# Antibody Fv variants against an acyl carrier protein

The target is an acyl carrier protein from the Bacteroidota/Chlorobiota group.

Target sequence: MSTIINRDSLLELLSTRLQLLEIEKGDVDTEQSLFEQGILDSLSFLEFAVEIEGKYDIELDFSELEPTEFNSIEKLSKIIENAN

Starting Fv, numbered sequentially along each chain: VH: DVQLQESGPSLVKPSQTLSLTCSVTGDSLTNTQWSWIRKFPGNRLEYMGFVFTERFRVYNPSLKSRISITRDTSKNQYYLDLNSVTTEDTATYYCANGVRGYWGQGTLVTVSA VL: DIVLTQSPATLSVTPGNSVSLSCRASQSVFNVLHWYQQKSHESPRLLIKYTSTLESGIPSRFSGSGSGTDFTLSINSVETEDFGMYFCQQGFYLPNTFGGGTKLEIK

Predicted starting complex, target first:
Amino acid sequence: MSTIINRDSLLELLSTRLQLLEIEKGDVDTEQSLFEQGILDSLSFLEFAVEIEGKYDIELDFSELEPTEFNSIEKLSKIIENAN
Amino acid sequence: DVQLQESGPSLVKPSQTLSLTCSVTGDSLTNTQWSWIRKFPGNRLEYMGFVFTERFRVYNPSLKSRISITRDTSKNQYYLDLNSVTTEDTATYYCANGVRGYWGQGTLVTVSA
Amino acid sequence: DIVLTQSPATLSVTPGNSVSLSCRASQSVFNVLHWYQQKSHESPRLLIKYTSTLESGIPSRFSGSGSGTDFTLSINSVETEDFGMYFCQQGFYLPNTFGGGTKLEIK
Repeated sequence: MSTIINRDSLLELLSTRLQLLEIEKGDVDTEQSLFEQGILDSLSFLEFAVEIEGKYDIELDFSELEPTEFNSIEKLSKIIENAN
Repeated sequence: DVQLQESGPSLVKPSQTLSLTCSVTGDSLTNTQWSWIRKFPGNRLEYMGFVFTERFRVYNPSLKSRISITRDTSKNQYYLDLNSVTTEDTATYYCANGVRGYWGQGTLVTVSA
Repeated sequence: DIVLTQSPATLSVTPGNSVSLSCRASQSVFNVLHWYQQKSHESPRLLIKYTSTLESGIPSRFSGSGSGTDFTLSINSVETEDFGMYFCQQGFYLPNTFGGGTKLEIK
């Protein structure tokens, strides 16, 4: 339930980057790697993580996660829900 | 202008911890890739990792739990700690933010008994 | 890890001639590929960022091109100050990685 709401919010946070890449929000595969889709790189992912922390007033910690555990909109939504 | 300056020992014994400091002048330690990069004999470069924020620190998996990169924004410094060094860690160590064109002068660290 | 293969390993050139240096990635790094120059006893110097963006203060005889897995650094009319090592670096995936370098030397 809350995962769906966070998914739309995450896509909105990406909106400026998606515009620069000429990608529609509806064309983002929310289950695939944002890196493999060419949406984020190592620097822009960390910038995005800081934006997420500010928007949801949370602290994210990826230190004990493999990249495949946080590299998609769906996976990030679940991490945000659990961090509340 | 922005300047990065490495400081620390030039000689470290095997099994000890290599600790280096990067002092930054001319800019603040903002949230970006404040990195450590080393150059081995034979001109091979290795990106060791970076500190982005106190919470976001990224390390090369080849260095695993041996490496720690931290920052102190009040001193405008960031640090490298590399544990359990061997002679294979002999290299010139640079602090850098490569995409912003910031590189220290480099410091040669020799690991020798 | 993304492997960057630079070729040739050594390139000998007479000043005034033009050269191209190759960097090939083991998988796509999109446009997040940077070029550095390192002269003897100096720190690396950023030349080109994001494939083709010339860093401020770098002479216009340097240019970058490519995308995905194949990238080229071009030097039009090589000058004596251009001799040294050239490294590519990808910033798309973690860990960031460097190529093995190309040594540009006087013929």

All structures and binding effects described here are computed predictions, not experimental findings.

## Light F30Q

Light F30Q is annotated as affinity-neutral in the prediction. In CDR-L1, F30 rests against target G38, whereas Q30 only grazes target F35, E36 and G38. Light F92 also loses contact with target L40. The ring at light 30 appears dispensable, but glutamine offers no clear gain, and the baseline stands.

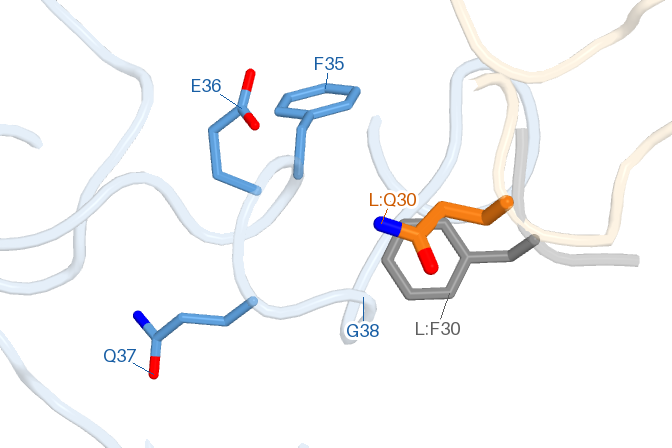
Light F30Q beside target F35, E36, Q37 and G38, with the old side chain gray, the new one orange and target residues blue. In every panel, a dashed line is a polar contact in that particular model; the text goes by what most predictions agree on, which may be fewer bonds.

## Heavy R55T

The heavy R55T change seems to hurt predicted binding. R55, in CDR-H2, forms salt bridges with target E53 and E59, lies against E59 and L60, and hydrogen-bonds to the L60 backbone. The threonine variant cannot be placed reliably and is dropped. Lost charge pairing with this acidic patch may matter in this background.

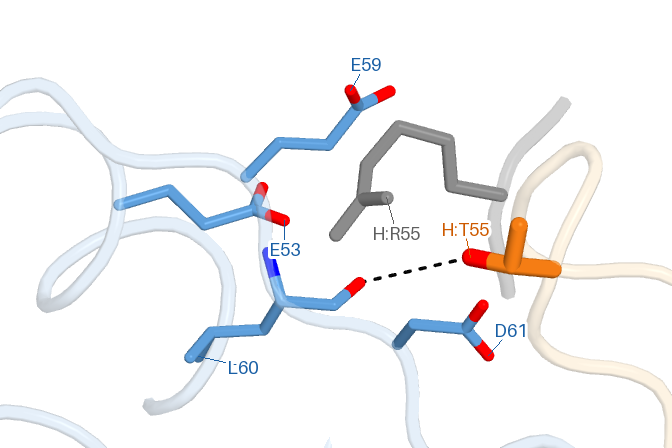
Heavy R55T with target E53, E59, L60 and D61.

## Heavy R55S

Heavy R55S yields a binder predicted to grip the target less firmly than the baseline. Again, no dependable pose emerges. Like threonine, serine lacks arginine's reach and charge, and with the rest of the binder unchanged, nothing seems to compensate. R55 stays.

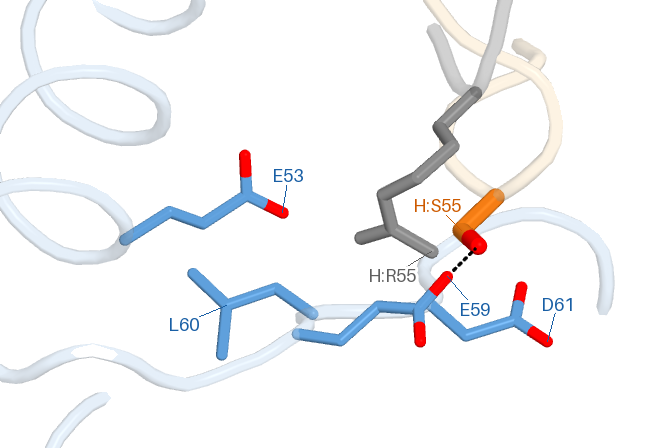
Heavy R55S with target E53, E59, L60 and D61.

## Light L94F

Light L94F boosts predicted binding. L94, in CDR-L3, touches only target S42, while F94 also reaches target F35 and L46. The larger ring probably covers hydrophobic surface that leucine leaves open. This candidate becomes the baseline.

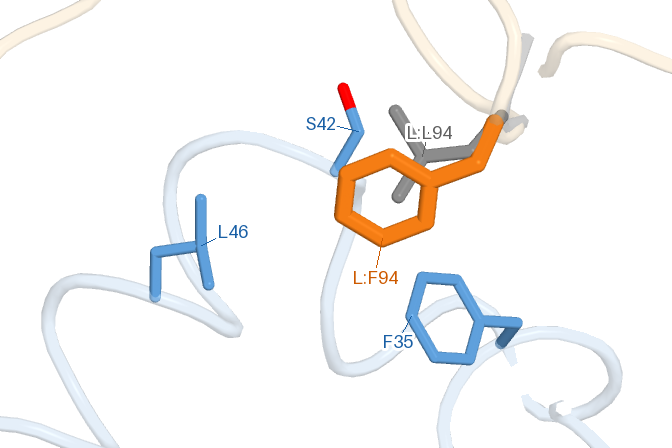
Light L94F with target F35, S42 and L46.

## Heavy F56I

Heavy F56I renders the modelled binder less sticky toward the target. F56, in CDR-H2, nestles among target L46, A49, V50, E53, L60 and F62, of which I56 keeps only L46 and F62. Heavy P61 and light F94 gain contact with target L65, but heavy F52 loses target L43. In this loop context, isoleucine seems to underfill the largely hydrophobic pocket, and F56 is retained.

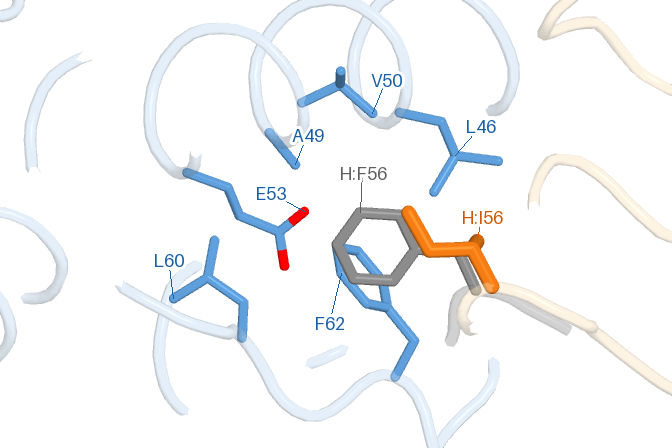
Heavy F56I among target L46, A49, V50, E53, L60 and F62.

## Heavy F52Y + V58F

The predicted annotation for heavy F52Y + V58F is affinity-reducing. Within CDR-H2, Y52 keeps the contacts of F52 with target L46, E47 and V50 but loses L43. F58 presses on target L46, which valine only brushes, while light F94 loses target F35. Added bulk may disturb neighboring packing, though neither mutation can be blamed individually. The baseline is unchanged.

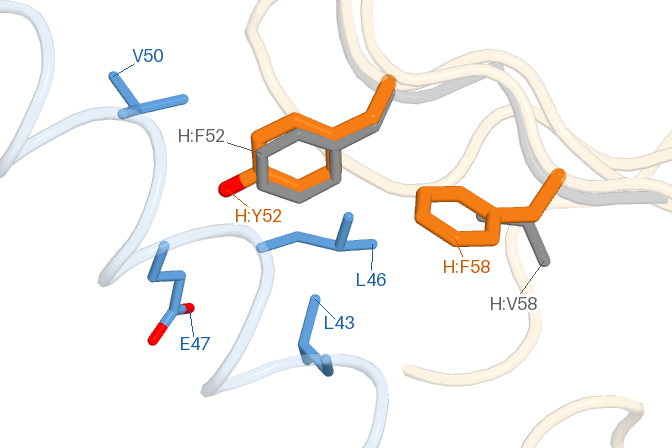
Heavy F52Y + V58F with target L43, L46, E47 and V50.

## Heavy F52R + heavy F56H + light Y93R

Together, heavy F52R + heavy F56H + light Y93R seem to hurt predicted binding badly. In the baseline, heavy F52 and F56 cover the hydrophobic surface around target L46 and V50, and light Y93 in CDR-L3 rests on target F35. The candidate has no trustworthy pose and is discarded. Charged or polar replacements plausibly suit these surfaces poorly, however acidic the target is overall.

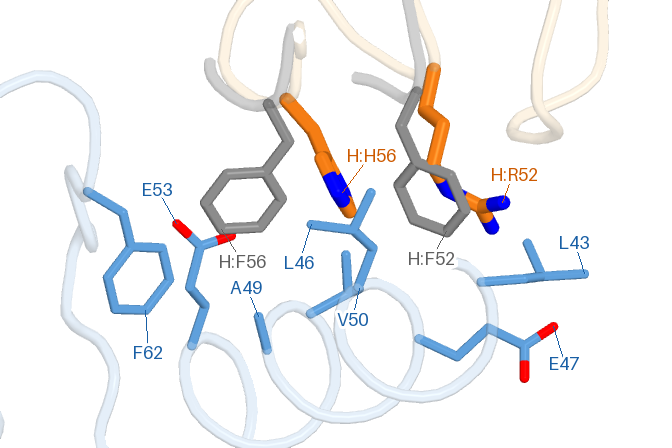
Heavy F52R + F56H laid onto the baseline pose, near target L43, L46, V50 and F62.

## Light F30H + F92N

Light F30H + F92N yields a binder expected to hold the target more firmly. H30 keeps the contact with target G38 and adds hydrogen bonds to the backbone of target F35, E36 and G38. In CDR-L3, N92 trades phenylalanine's packing on target F35, L40 and D41 for a hydrogen bond to the F35 backbone, preserving its main-chain bond to target S42.

Heavy Q33 and light G91 also gain hydrogen bonds to target S42, and light Y93 meets target E36. This stretch of exposed backbone appears to favor suitably placed polar partners. Both mutations enter the baseline and share the credit.

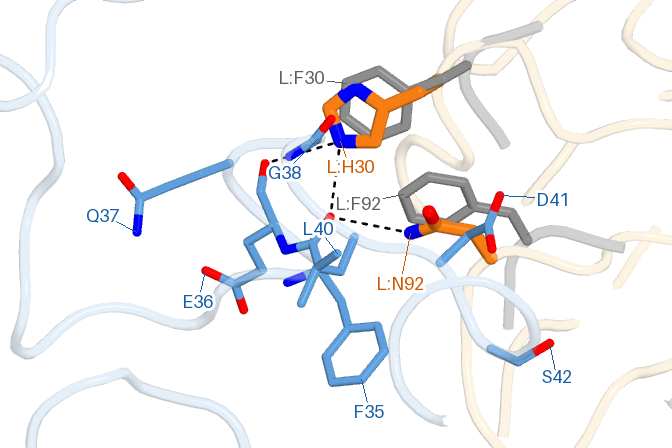
Light F30H + F92N along target F35, E36, G38, L40, D41 and S42.

## Heavy F56Y + light N92F

Heavy F56Y + light N92F sharply reduces predicted binding. Heavy Y56 gains a hydrogen bond to target E53 but loses packing on target L60, whose backbone now bonds to heavy R55. Light F92 lies against target F35 and D41 without asparagine's bond to the F35 backbone. Light H30 loses its bonds to target F35 and E36, and heavy Q33 its bond to target S42. Erosion of this polar network is a plausible cause, although the tyrosine may contribute. Neither mutation is kept.

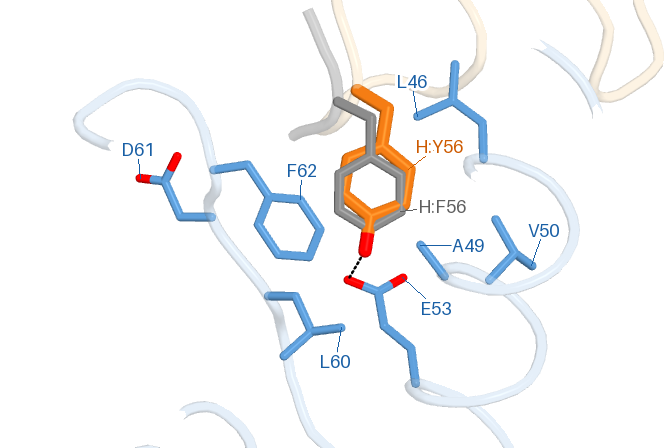
Heavy F56Y with target L46, V50, E53, L60 and F62.

## Heavy Q33L + heavy F52L + light F94R

Heavy Q33L + heavy F52L + light F94R leaves the modelled binder much less sticky, with no reliable pose. The mutations remove the hydrogen bond from heavy Q33 in CDR-H1 to target S42, and the heavy F52 ring over target L43, L46, E47 and V50. They also put a charge where light F94 sits among target F35, F45 and F70. That aromatic setting looks unsuited to arginine, but the effects cannot be separated. The baseline stands.

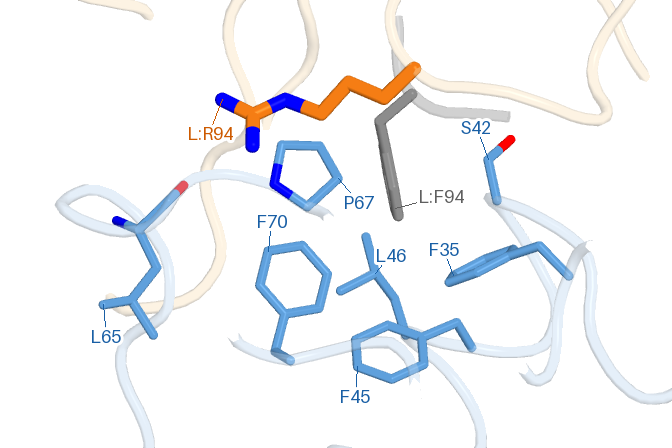
Light F94R laid onto the baseline pose, near target F35, S42, F45 and F70.

## Heavy Q33S + F56W

Heavy Q33S + F56W is annotated as strongly affinity-reducing in the prediction. Serine may be too short to reach target S42 and L43 as Q33 does, and tryptophan may be too large for the pocket between target L46 and F62. Without a dependable pose, both explanations remain tentative. The candidate is dropped.

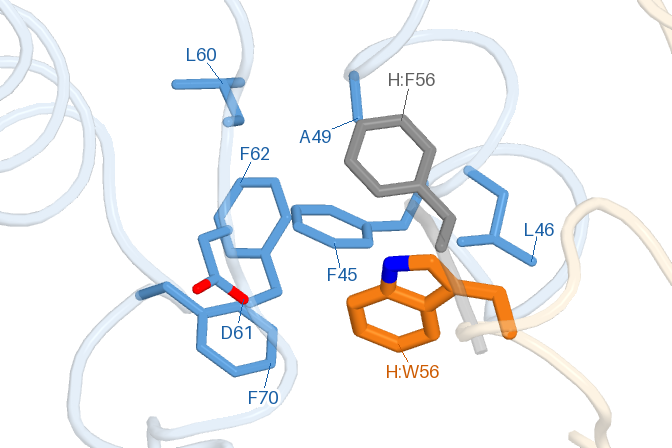
Heavy F56W near target F45, L46, A49, L60 and F62.

## Heavy F52Y + light Q27K + light N92L

The combination heavy F52Y + light Q27K + light N92L seems to hurt predicted binding severely. Light K27 in CDR-L1 forms a salt bridge with target E36, where glutamine has no steady contact, and heavy K64 gains one with target E66. However, heavy Y52 loses target L43 and E47, and light L92 replaces the hydrogen bond to target F35 with packing on F35 and D41. Light H30 loses its bonds to target F35 and G38, and heavy Q33 its bond to target S42. Peripheral salt bridges apparently cannot offset these losses, and the baseline is retained.

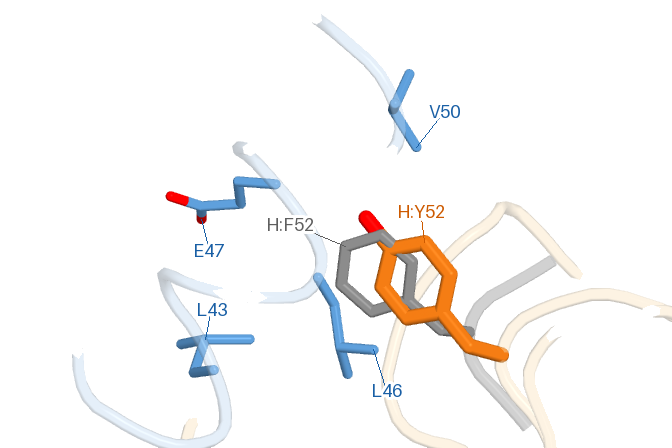
Heavy F52Y with target L43, L46, E47 and V50.

## Light G91E

Light G91E yields a binder with a weaker predicted grip and is not adopted. This CDR-L3 position keeps its backbone hydrogen bonds to target S42, but heavy Q33 loses its bond to S42 and heavy F52 loses target L43. New contacts, including a salt bridge from heavy K64 to target E66, do not compensate. Glutamate may be too bulky here, or repelled by nearby target D41.

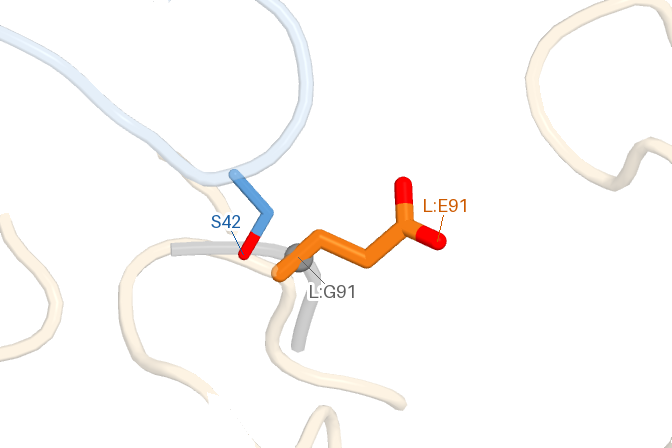
Light G91E beside target S42.

## Heavy Q33M + R55S + F56I

Heavy Q33M + R55S + F56I boosts predicted binding and becomes the baseline. M33 gives up the hydrogen bond to target S42 and lies across target L43 and L46. S55 exchanges arginine's salt bridges for a hydrogen bond to target E53, still touching E59. I56 loses target L46 but keeps the rest of the pocket and forms a main-chain hydrogen bond with target L60. Heavy R57 gains a salt bridge with target D61 and main-chain bonds with target F62 and S63.

R55S and F56I each lower predicted binding when made alone in earlier baselines, so context matters. The smaller residues may together let CDR-H2 pair with the target backbone while methionine covers L46, but no single mutation can be credited.

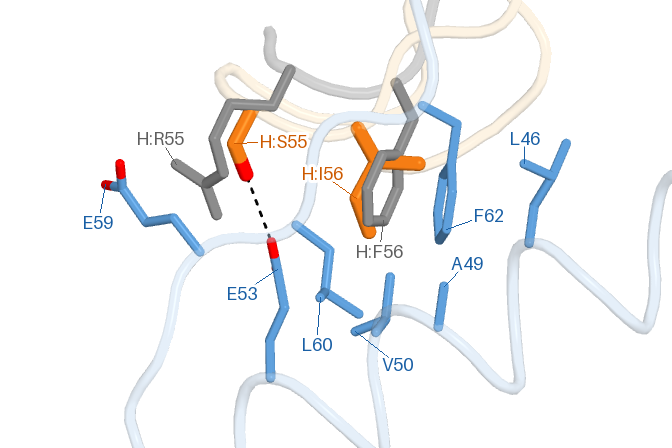
Heavy R55S + F56I with target V50, E53, E59, L60 and F62.

## Heavy F52W

Heavy F52W makes the modelled binder far less sticky. F52 lies against target L46, E47 and V50, whereas the tryptophan variant cannot be positioned with confidence. The larger ring probably does not fit against this helix, and F52 stays.

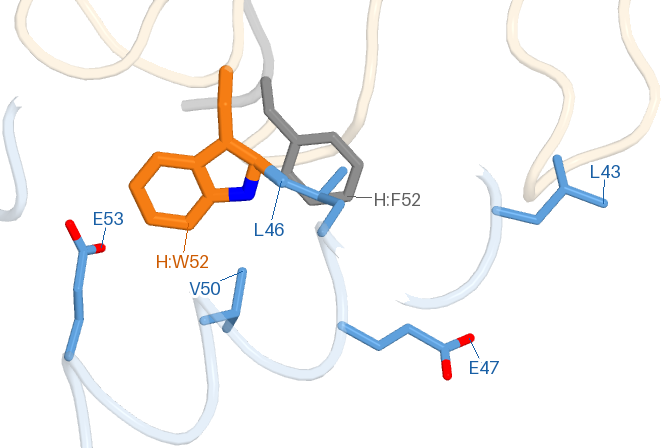
Heavy F52W near target L43, L46, E47, V50 and E53.

## Light V32A + G91S

The predicted annotation for light V32A + G91S is affinity-neutral. A32, in CDR-L1, only skims target D41, on which valine packs, and S91 preserves the backbone bonds to target S42. Light Y50 gains a hydrogen bond to target D41, while light N92 loses packing on D41 and heavy F52 loses target E47. These changes seem to cancel, and the baseline stands.

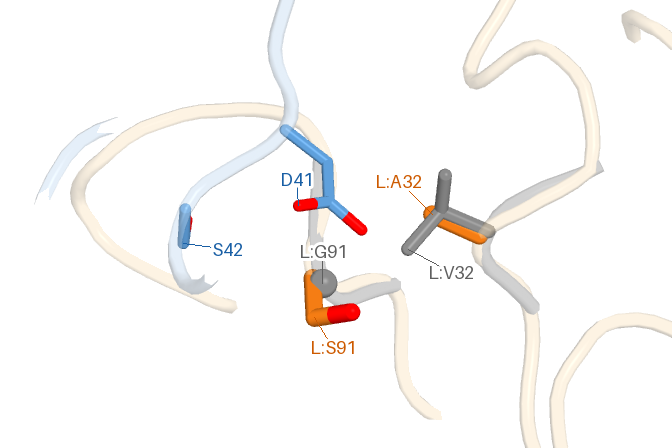
Light V32A + G91S with target D41 and S42.

## Final design

The best design carries heavy Q33M + R55S + F56I and light F30H + F92N + L94F. It is predicted to bind far better than the starting Fv, with a confidently modelled interface.

Final sequence: VH: DVQLQESGPSLVKPSQTLSLTCSVTGDSLTNTMWSWIRKFPGNRLEYMGFVFTESIRVYNPSLKSRISITRDTSKNQYYLDLNSVTTEDTATYYCANGVRGYWGQGTLVTVSA VL: DIVLTQSPATLSVTPGNSVSLSCRASQSVHNVLHWYQQKSHESPRLLIKYTSTLESGIPSRFSGSGSGTDFTLSINSVETEDFGMYFCQQGNYFPNTFGGGTKLEIK

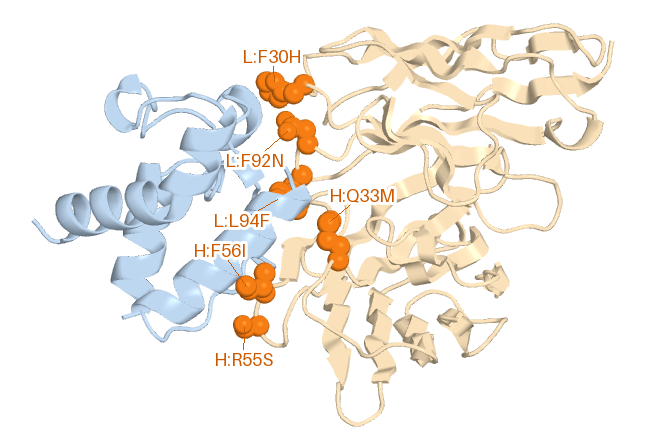
The final complex, with the target pale blue, the binder pale orange and side chains that differ from the start as orange spheres.

## What the predictions favor

The predictions favor well-fitted hydrophobic side chains over the target's nonpolar surface: heavy M33, F50 and F52 around target L46, and light F94 against target F35, F45 and F70. Along target F35 to G38, they favor backbone hydrogen-bonding partners, as with light H30 and N92 together. Target S42 is held by light G91, N92 and N96, and a small residue appears to suit light 91.

Near target E53 to S63, the favored arrangement is a small polar heavy S55 and an aliphatic I56, introduced with M33, alongside heavy R57 pairing with target D61 and the adjoining backbone. With heavy R55 in place, phenylalanine is preferred at heavy 56.

The predictions argue against tryptophan at heavy 52 and glutamate at light 91. Less directly, since these appear only in combinations, they disfavor tyrosine at heavy 52, larger rings at heavy 56, a hydrophobic light 92 alongside H30, and arginine in place of the interface aromatics.